The target was a lipoprotein from Chroococcales, with the sequence: MSEESQSQVKENQQLPASVLKAVQNDLSKQTNLPAEEFKLMNATHESWTDGCLGLAKPDEMCSQALIDGWRVVITREKQTWVYRTDTNGRVIRQEN

The starting antibody Fv, numbered sequentially along its heavy (H:) and light (L:) chains, was: VH: EVQLVESGGGLVQPGRSLRLSCAASGFTFSDHQMHWVRQVPGKGLEWVSGIRPGNGGAGYVKSVKGRFTISRDNAKNSLYLQMNSLRAEDTALYYCVKQLDPKRPDDQYQSWGQGTLVTVSS VL: DIQMTQSPSTLSASVGDRVTITCRASQSVGHNLAWYQQKPGKAPKFLIYKASNLDRGTPSRFSGSGDGTEFSLTISSLQPDDFATYYCLETMFVPFTFGQGTKVEIK

Predicted complex (target, then binder):
């Protein structure tokens, strides 16, 4: 296996299960489809600019903290969703 | 020099309302996140509410959400806390707090007022 | 909401002692933790931001450390001016949460 292939596998395999579950459950509630139908496509480490993960709503206050976390791309059939999360999936936001 | 002067505290009965004010000077008020923090005399500190710079969004601790409203008037350099449906557990000294603007650092990371006392008792 | 637990609740010490106060978060807050000092009848005084950075005017005998869920405030040689109550604050998640405080008393 190439070093690039091993790096991509390690990155995807290092996504905490709690993050994947949080995103899948959110999509399940949103769509009324089973959570297991939503498959991880890609996950990358990110450092977000605030406690709202750079996705503050207009009427919302966010902490001024840098938040380590993930950008998670999920797919089901031909649809794709992108989420931003903190490290363990306690805070999640959908990009659109 | 940064100055924050709270007012509007007093003795009120449960279920009534008060409006706290904080007059700010010595900095560009509209550029700073502002907060209310309270302390029951002889007890610990509790963050109550905050508001983003400009006319931005607000946050609240769960115990006051839906009852308290933070607001600001940037033209008057003033921060407000409207406190409705007051309860005995809201009795505290209320502090106005300026948060450092990370884009415009001051000599102080935060500045606090002296507080205004709210007593909710029958 | 995050739970913040300080220990000890009260600490008796003498001038010149090395004092360490701990703060534990119920989940990771990264480096987003602040420390405050408060004397009776006074507003809190800001000491440390982002776990380890001394605010301007904080004496160099104060230091902060920690990352994630466990944090410490250390006073290397306690001075008479340091008898006070100390609070940690997590600054990562709204609503922000203070620890319950640690009172440092003269022995």
């Amino acid at each position: 296996m190439s070093e690039e292939s091993q790096s991509q596998v390690k990155e995807n395999q290092q996504l905490p299960a709690s993050v994947l579950k949080a995103v899948q459950n959110d999509l399940s509630k949103q769509t009324n489809l089973p959570a297991e139908e939503f498959k991880l496509m890609n996950a990358t480490h990110e450092s977000w600019t605030d406690g709202c993960l750079g996705l503050a709503k207009p009427d919302e206050m966010c902490s001024q903290a840098l938040i380590d976390g993930w950008r998670v791309v999920i797919t089901r059939e031909k649809q794709t969703w992108v989420y931003r999360t903190d490290t363990n999936g306690r805070v999640i936001r959908q990009e659109n | 020099e940064v100055q924050l002067v709270e007012s509007g505290g007093g003795l009120v009965q449960p279920g009534r309302s008060l409006r706290l004010s904080c007059a700010a000077s010595g900095f560009t008020f509209s550029d700073h996140q502002m907060h209310w923090v309270r302390q029951v005399p002889g007890k610990g500190l509790e963050w109550v509410s905050g508001i983003r710079p400009g006319n931005g969004g607000a946050g609240y601790v769960k115990s006051v959400k839906g009852r308290f409203t933070i607001s600001r008037d940037n033209a008057k350099n003033s921060l407000y806390l409207q406190m409705n449906s007051l309860r005995a557990e809201d009795t505290a000294l209320y502090y106005c707090v300026k948060q450092l603007d990370p884009k415009r650092p001051d000599d102080q990371y935060q500045s606090w007022g002296q507080g205004t006392l709210v007593t909710v008792s029958s | 909401d995050i739970q913040m637990t300080q220990s000890p609740s009260t600490l008796s010490a003498s001038v010149g002692d090395r004092v360490t106060i701990t703060c534990r978060a119920s989940q990771s807050v990264g480096h987003n933790l602040a420390w405050y000092q408060q004397k009776p009848g006074k507003a809190p005084k800001f000491l440390i931001y982002k776990a380890s950075n001394l605010d301007r005017g904080t004496p160099s005998r104060f230091s902060g450390s920690g990352d994630g869920t466990e944090f410490s405030l250390t006073i290397s040689s306690l001075q008479p001016d340091d008898f006070a109550t100390y609070y940690c604050l997590e600054t990562m998640f709204v609503p922000f949460t203070f620890g319950q405080g640690t009172k440092v008393e003269i022995k």

Every structure and every effect on binding described here was predicted by computation, not measured.

## Design 1: H:A58

The swap H:A58→V enlarged a CDR-H2 alanine that grazed target D59, E60 and M61. Its predicted effect was negative, so the starting antibody remained the incumbent, the best design so far. No reliable binding pose emerged; a branched side chain may have been awkward so near the target loop.

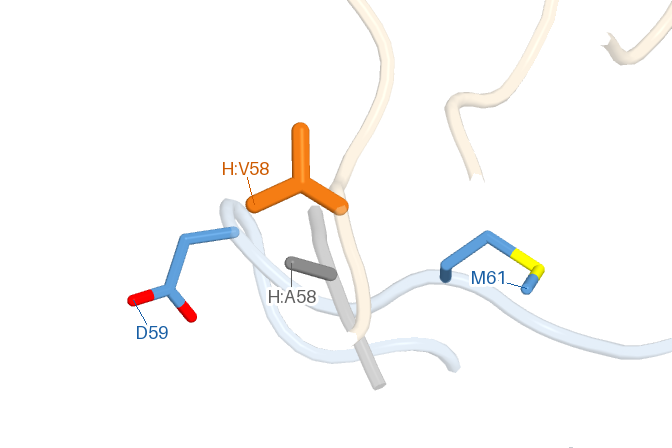
H:A58→V beside target D59 and M61, with the old side chain gray, the new one orange and target residues blue. These views use one predicted model apiece and draw its polar contacts as dashes; the description keeps to bonds found in a majority of the models.

## Design 2: H:Q33, H:G50 and L:F93

H:Q33→T/H:G50→N/L:F93→H replaced a glutamine packed against target M61 and Q64, a glycine just reaching M61, and a phenylalanine resting on target V91. Together they were predicted to destabilize the complex greatly. The new contacts were uncertain. Lost packing or crowding near M61 could have contributed, but no single swap could be blamed.

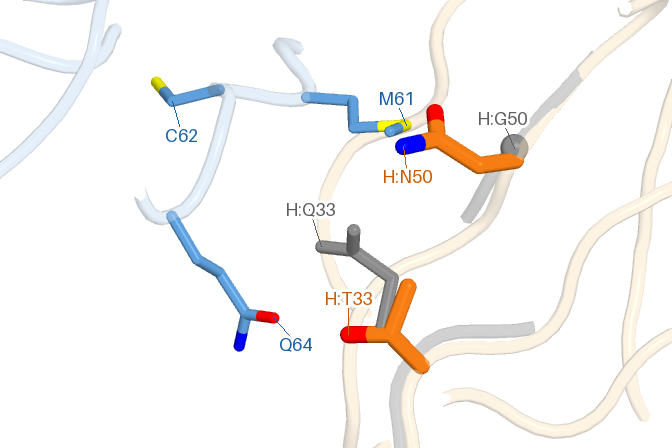
H:Q33→T/H:G50→N overlaid on the earlier pose, with target M61, C62 and Q64.

## Design 3: H:A58, L:N32 and L:F93

H:A58→L/L:N32→Q/L:F93→Y revisited the alanine near target M61 and the ring on target V91. It also lengthened a CDR-L1 asparagine that lay against target A65 and hydrogen-bonded to the backbone of target L66. The predicted effect was strongly negative. No dependable pose was found, perhaps because at least one of the three larger side chains did not fit.

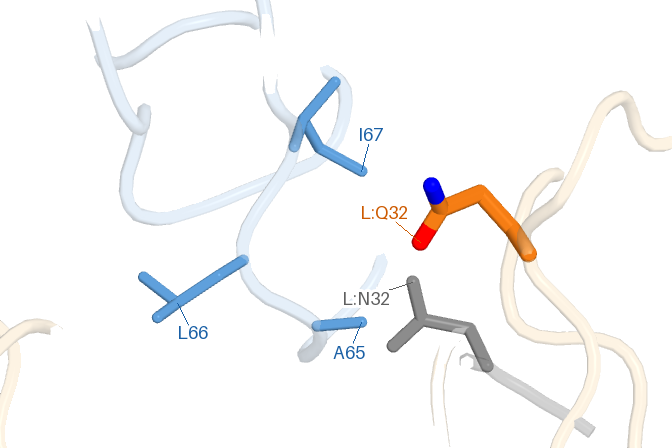
L:N32→Q with target A65, L66 and I67.

## Design 4: H:G50

H:G50→W put the largest side chain in place of a CDR-H2 glycine that lightly touched target M61. This was predicted to destabilize the complex severely. The antibody could not be placed with confidence, and the indole plausibly took up space that M61 needed.

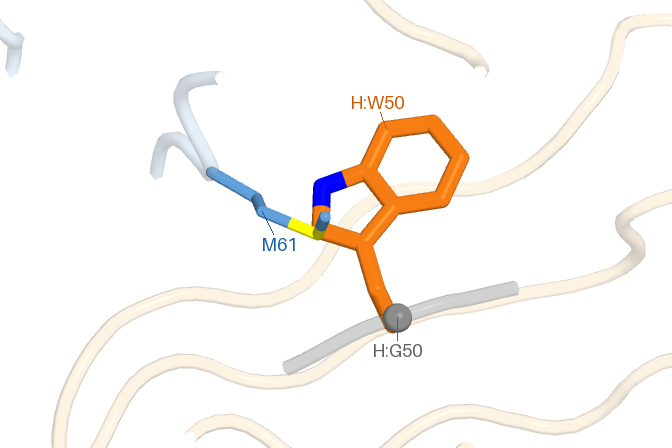
H:G50→W overlaid on the earlier pose, with target M61.

## Design 5: H:R52, H:P102 and L:V94

H:R52→L/H:P102→V/L:V94→P altered three loops. The CDR-H2 arginine had hydrogen-bonded to the target backbone at P58 and E60 and leaned on M61. The CDR-H3 proline had met target Q64, while the CDR-L3 valine covered target M61, C62 and S63. A large negative effect was predicted, with no trustworthy pose. Because proline restricts the backbone, removing one and adding another may have reshaped the loops.

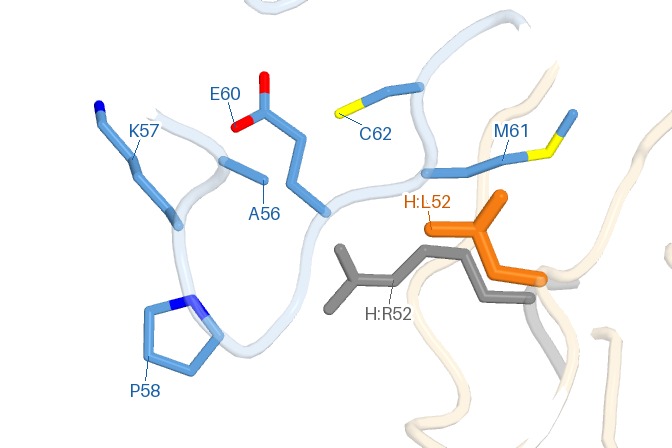
H:R52→L overlaid on the earlier pose, near target P58, E60 and M61.

## Design 6: H:G59

H:G59→I added a branched hydrophobic group to another CDR-H2 glycine at the edge of target M61. The predicted effect was strongly negative. No clear pose resulted, suggesting that a nearby methionine was not enough to make room for hydrophobic bulk.

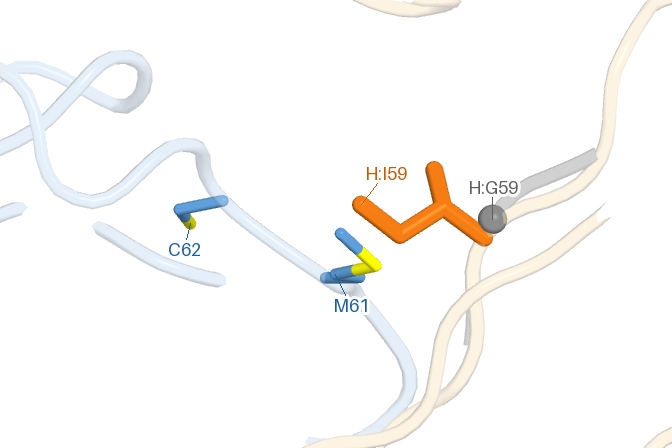
H:G59→I overlaid on the earlier pose, with target M61 and C62.

## Design 7: H:G59 again

H:G59→N tried a polar side chain at the same glancing contact with target M61. It too was predicted to destabilize the complex greatly, and its pose was unresolved. Similar results from such different residues pointed to a need for glycine's small size or backbone freedom.

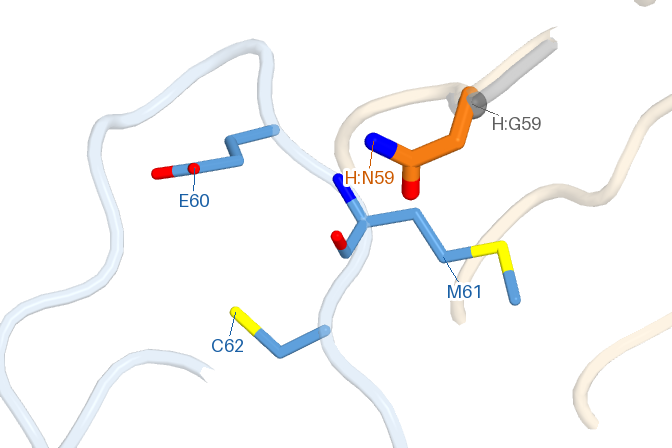
H:G59→N overlaid on the earlier pose, with target E60, M61 and C62.

## Design 8: H:Q33

H:Q33→F placed an aromatic ring in CDR-H1, where glutamine had packed against target M61 and Q64. The swap was predicted to stabilize the complex, and this design became the incumbent.

Phenylalanine kept both contacts, and others appeared around it. H:H35 packed against target M61, H:A58 formed a backbone-to-backbone hydrogen bond with that methionine, and H:Q99 hydrogen-bonded to target Q64. The rigid, nonpolar ring probably suited the methionine and seated the target loop more snugly against its other partners.

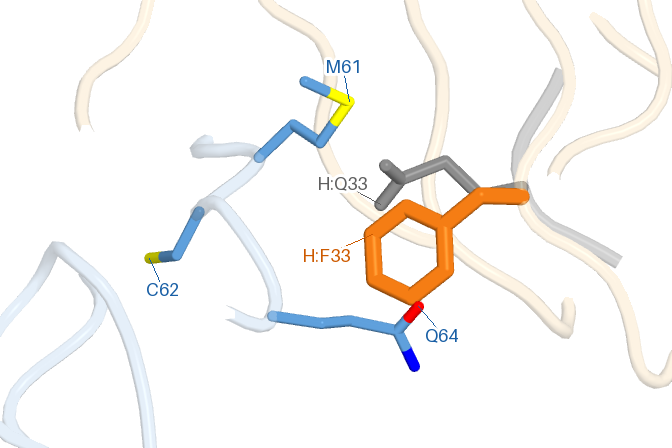
H:Q33→F with target M61, C62 and Q64.

## Design 9: H:G50, H:G57 and L:N32

H:G50→L/H:G57→D/L:N32→R replaced a glycine near target M61, another skimming target P58 through M61, and the asparagine on target A65. Against the new incumbent, the predicted effect was strongly negative. Contacts could not be assigned reliably. Crowding was a possible cause, as was repulsion between the new aspartate and target D59 and E60.

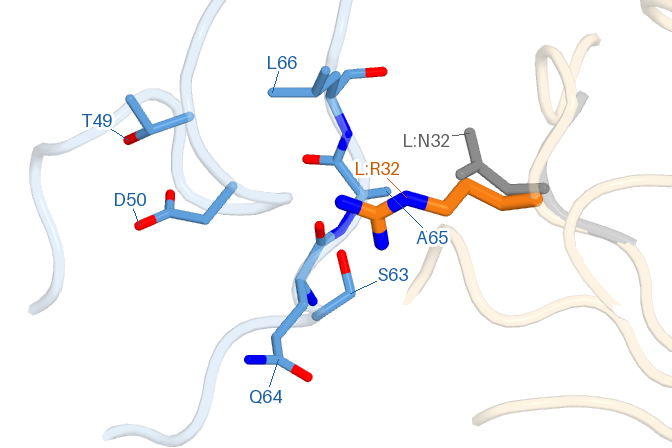
L:N32→R overlaid on the earlier pose, near target Q64, A65 and L66.

## Design 10: H:R52

H:R52→Y removed an arginine that, in the incumbent, hydrogen-bonded to the backbone of target P58. The change was predicted to destabilize the complex. Tyrosine packed against target M61 and C62 and hydrogen-bonded to the C62 backbone, but H:H35 lost its contact with M61. The ring may have made its own contacts at the expense of the surrounding fit.

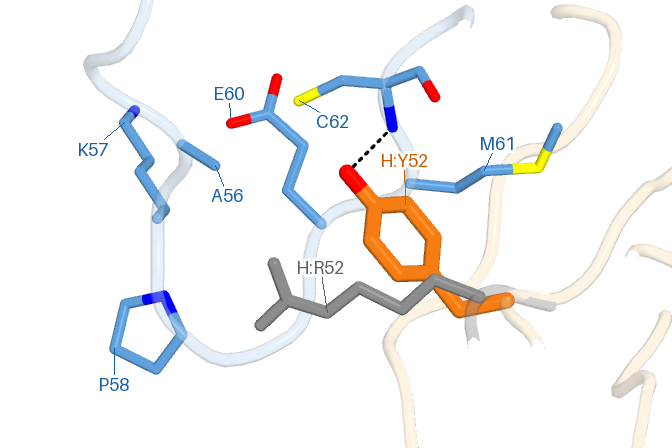
H:R52→Y near target P58, M61 and C62.

## Design 11: H:G57

H:G57→E changed only the glycine that skimmed target P58 through M61. A large negative effect was predicted. There was no convincing pose to inspect, but glutamate would have brought bulk and negative charge near target D59 and E60 while restricting the CDR-H2 backbone.

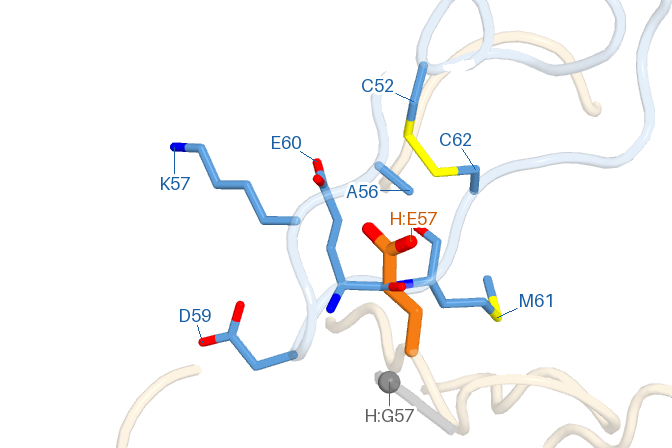
H:G57→E overlaid on the earlier pose, near target D59, E60 and M61.

## Design 12: L:M92

L:M92→A shortened a CDR-L3 methionine whose side chain lay on target I67 and whose backbone hydrogen-bonded to target S63. The predicted effect was strongly positive, and the swap joined H:Q33→F in the incumbent.

Alanine kept the backbone bond and gave up the I67 contact, so contacts alone did not explain the gain. The long, flexible methionine may have crowded the interface or been costly to hold still.

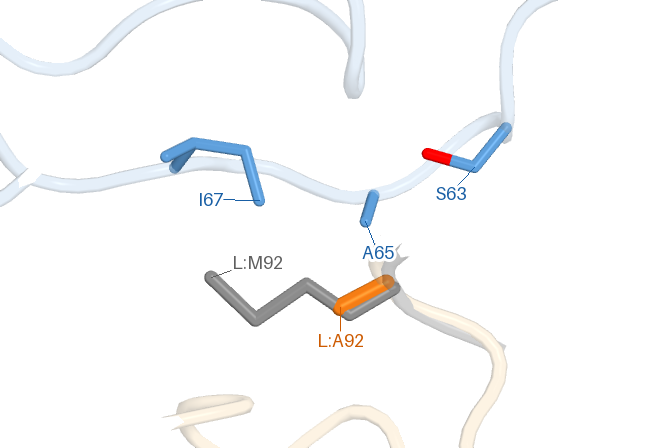
L:M92→A with target S63, A65 and I67.

## Design 13: H:I51, L:T91 and L:A92

H:I51→Y/L:T91→H/L:A92→L enlarged an isoleucine in faint contact with target M61, a threonine grazing target S63 and A65, and the alanine whose backbone bonded to S63. The combination was predicted to destabilize the complex greatly and gave no reliable pose. This fitted a preference for a small residue at L:92, although either accompanying swap could have been responsible.

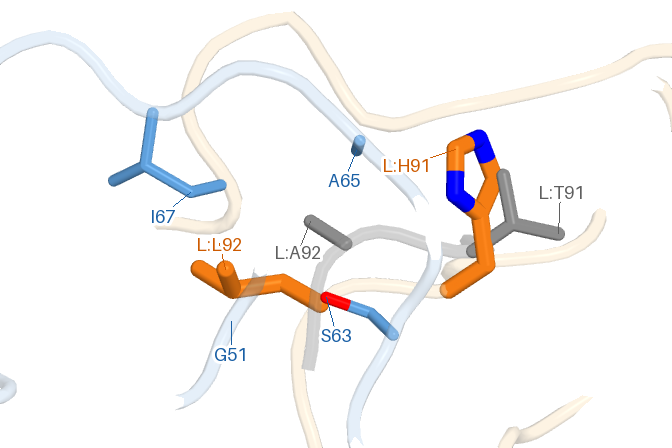
L:T91→H/L:A92→L with target G51, S63, A65 and I67.

## Design 14: H:Q99, H:Q110 and L:G30

H:Q99→E/H:Q110→E/L:G30→D introduced two acids into CDR-H3 and one into CDR-L1. Of the old residues, only H:Q99 had a steady contact, its hydrogen bond to target Q64. The predicted effect was positive, and all three swaps entered the incumbent.

H:E99 kept that bond, while H:E110 made no lasting target contact. L:D30 gained a hydrogen bond to the backbone of target D68, despite lying near its negative charge. The added bond, or a stronger acceptor for Q64, may have helped, but the swaps were never tested separately.

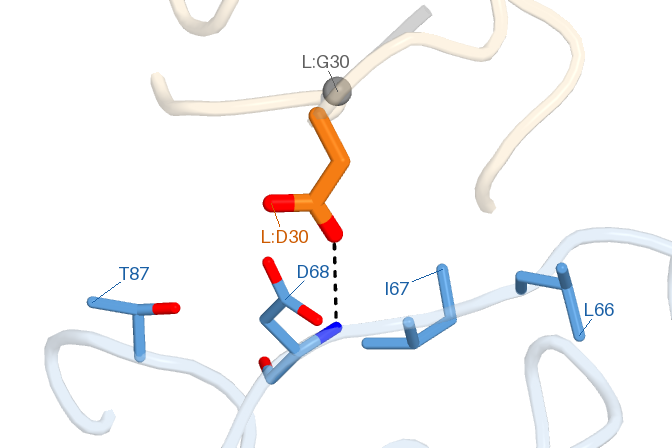
L:G30→D with target L66, I67, D68 and T87.

## Design 15: H:R52 again

H:R52→N put a short, neutral amide where arginine hydrogen-bonded to the target backbone at P58 and E60. The predicted effect was roughly neutral, and the incumbent stayed. Asparagine lost those bonds and packed against target M61, which may have compensated. The arginine's bonds therefore seemed dispensable, and tyrosine's earlier cost more likely reflected its shape.

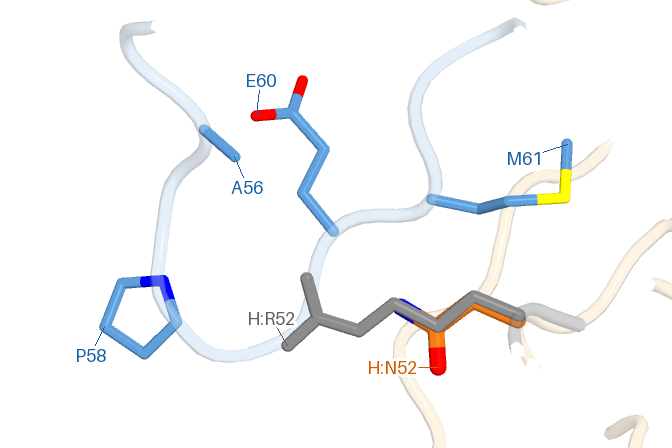
H:R52→N with target A56, P58, E60 and M61.

## What the predictions favored

Design 14 was the best overall. Its accumulated swaps, H:Q33→F/H:Q99→E/H:Q110→E/L:G30→D/L:M92→A, were predicted to stabilize the complex greatly relative to the start, with a confidently modelled interface.

Its sequence was: VH: EVQLVESGGGLVQPGRSLRLSCAASGFTFSDHFMHWVRQVPGKGLEWVSGIRPGNGGAGYVKSVKGRFTISRDNAKNSLYLQMNSLRAEDTALYYCVKELDPKRPDDQYESWGQGTLVTVSS VL: DIQMTQSPSTLSASVGDRVTITCRASQSVDHNLAWYQQKPGKAPKFLIYKASNLDRGTPSRFSGSGDGTEFSLTISSLQPDDFATYYCLETAFVPFTFGQGTKVEIK

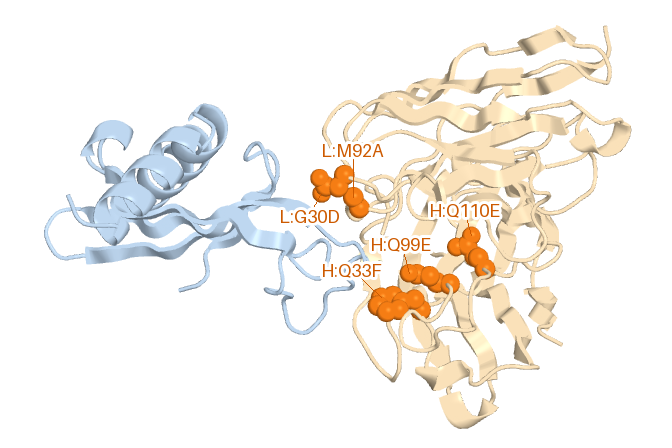
The final complex, with the target pale blue, the binder pale orange and side chains that differ from the start as orange spheres.

The predictions favored a largely aromatic, nonpolar surround for target M61, built from H:F33, H:H35, H:W47, L:V94 and L:F96. Target Q64 received packing from H:F33 and H:P102 and a hydrogen bond from H:E99. A small residue was preferred at L:92, whose backbone bonded to target S63, while the L:F93 ring covered target G51, I67 and V91. Polar H:R52, L:D30 and L:N32, along with the H:A58 main chain, bonded to the target backbone, though asparagine served about equally well at H:52.

The predictions also favored keeping glycine at H:50, H:57 and H:59 and alanine at H:58. The swaps to avoid were those that added bulk at these positions, an acid at H:57 or a tyrosine at H:52.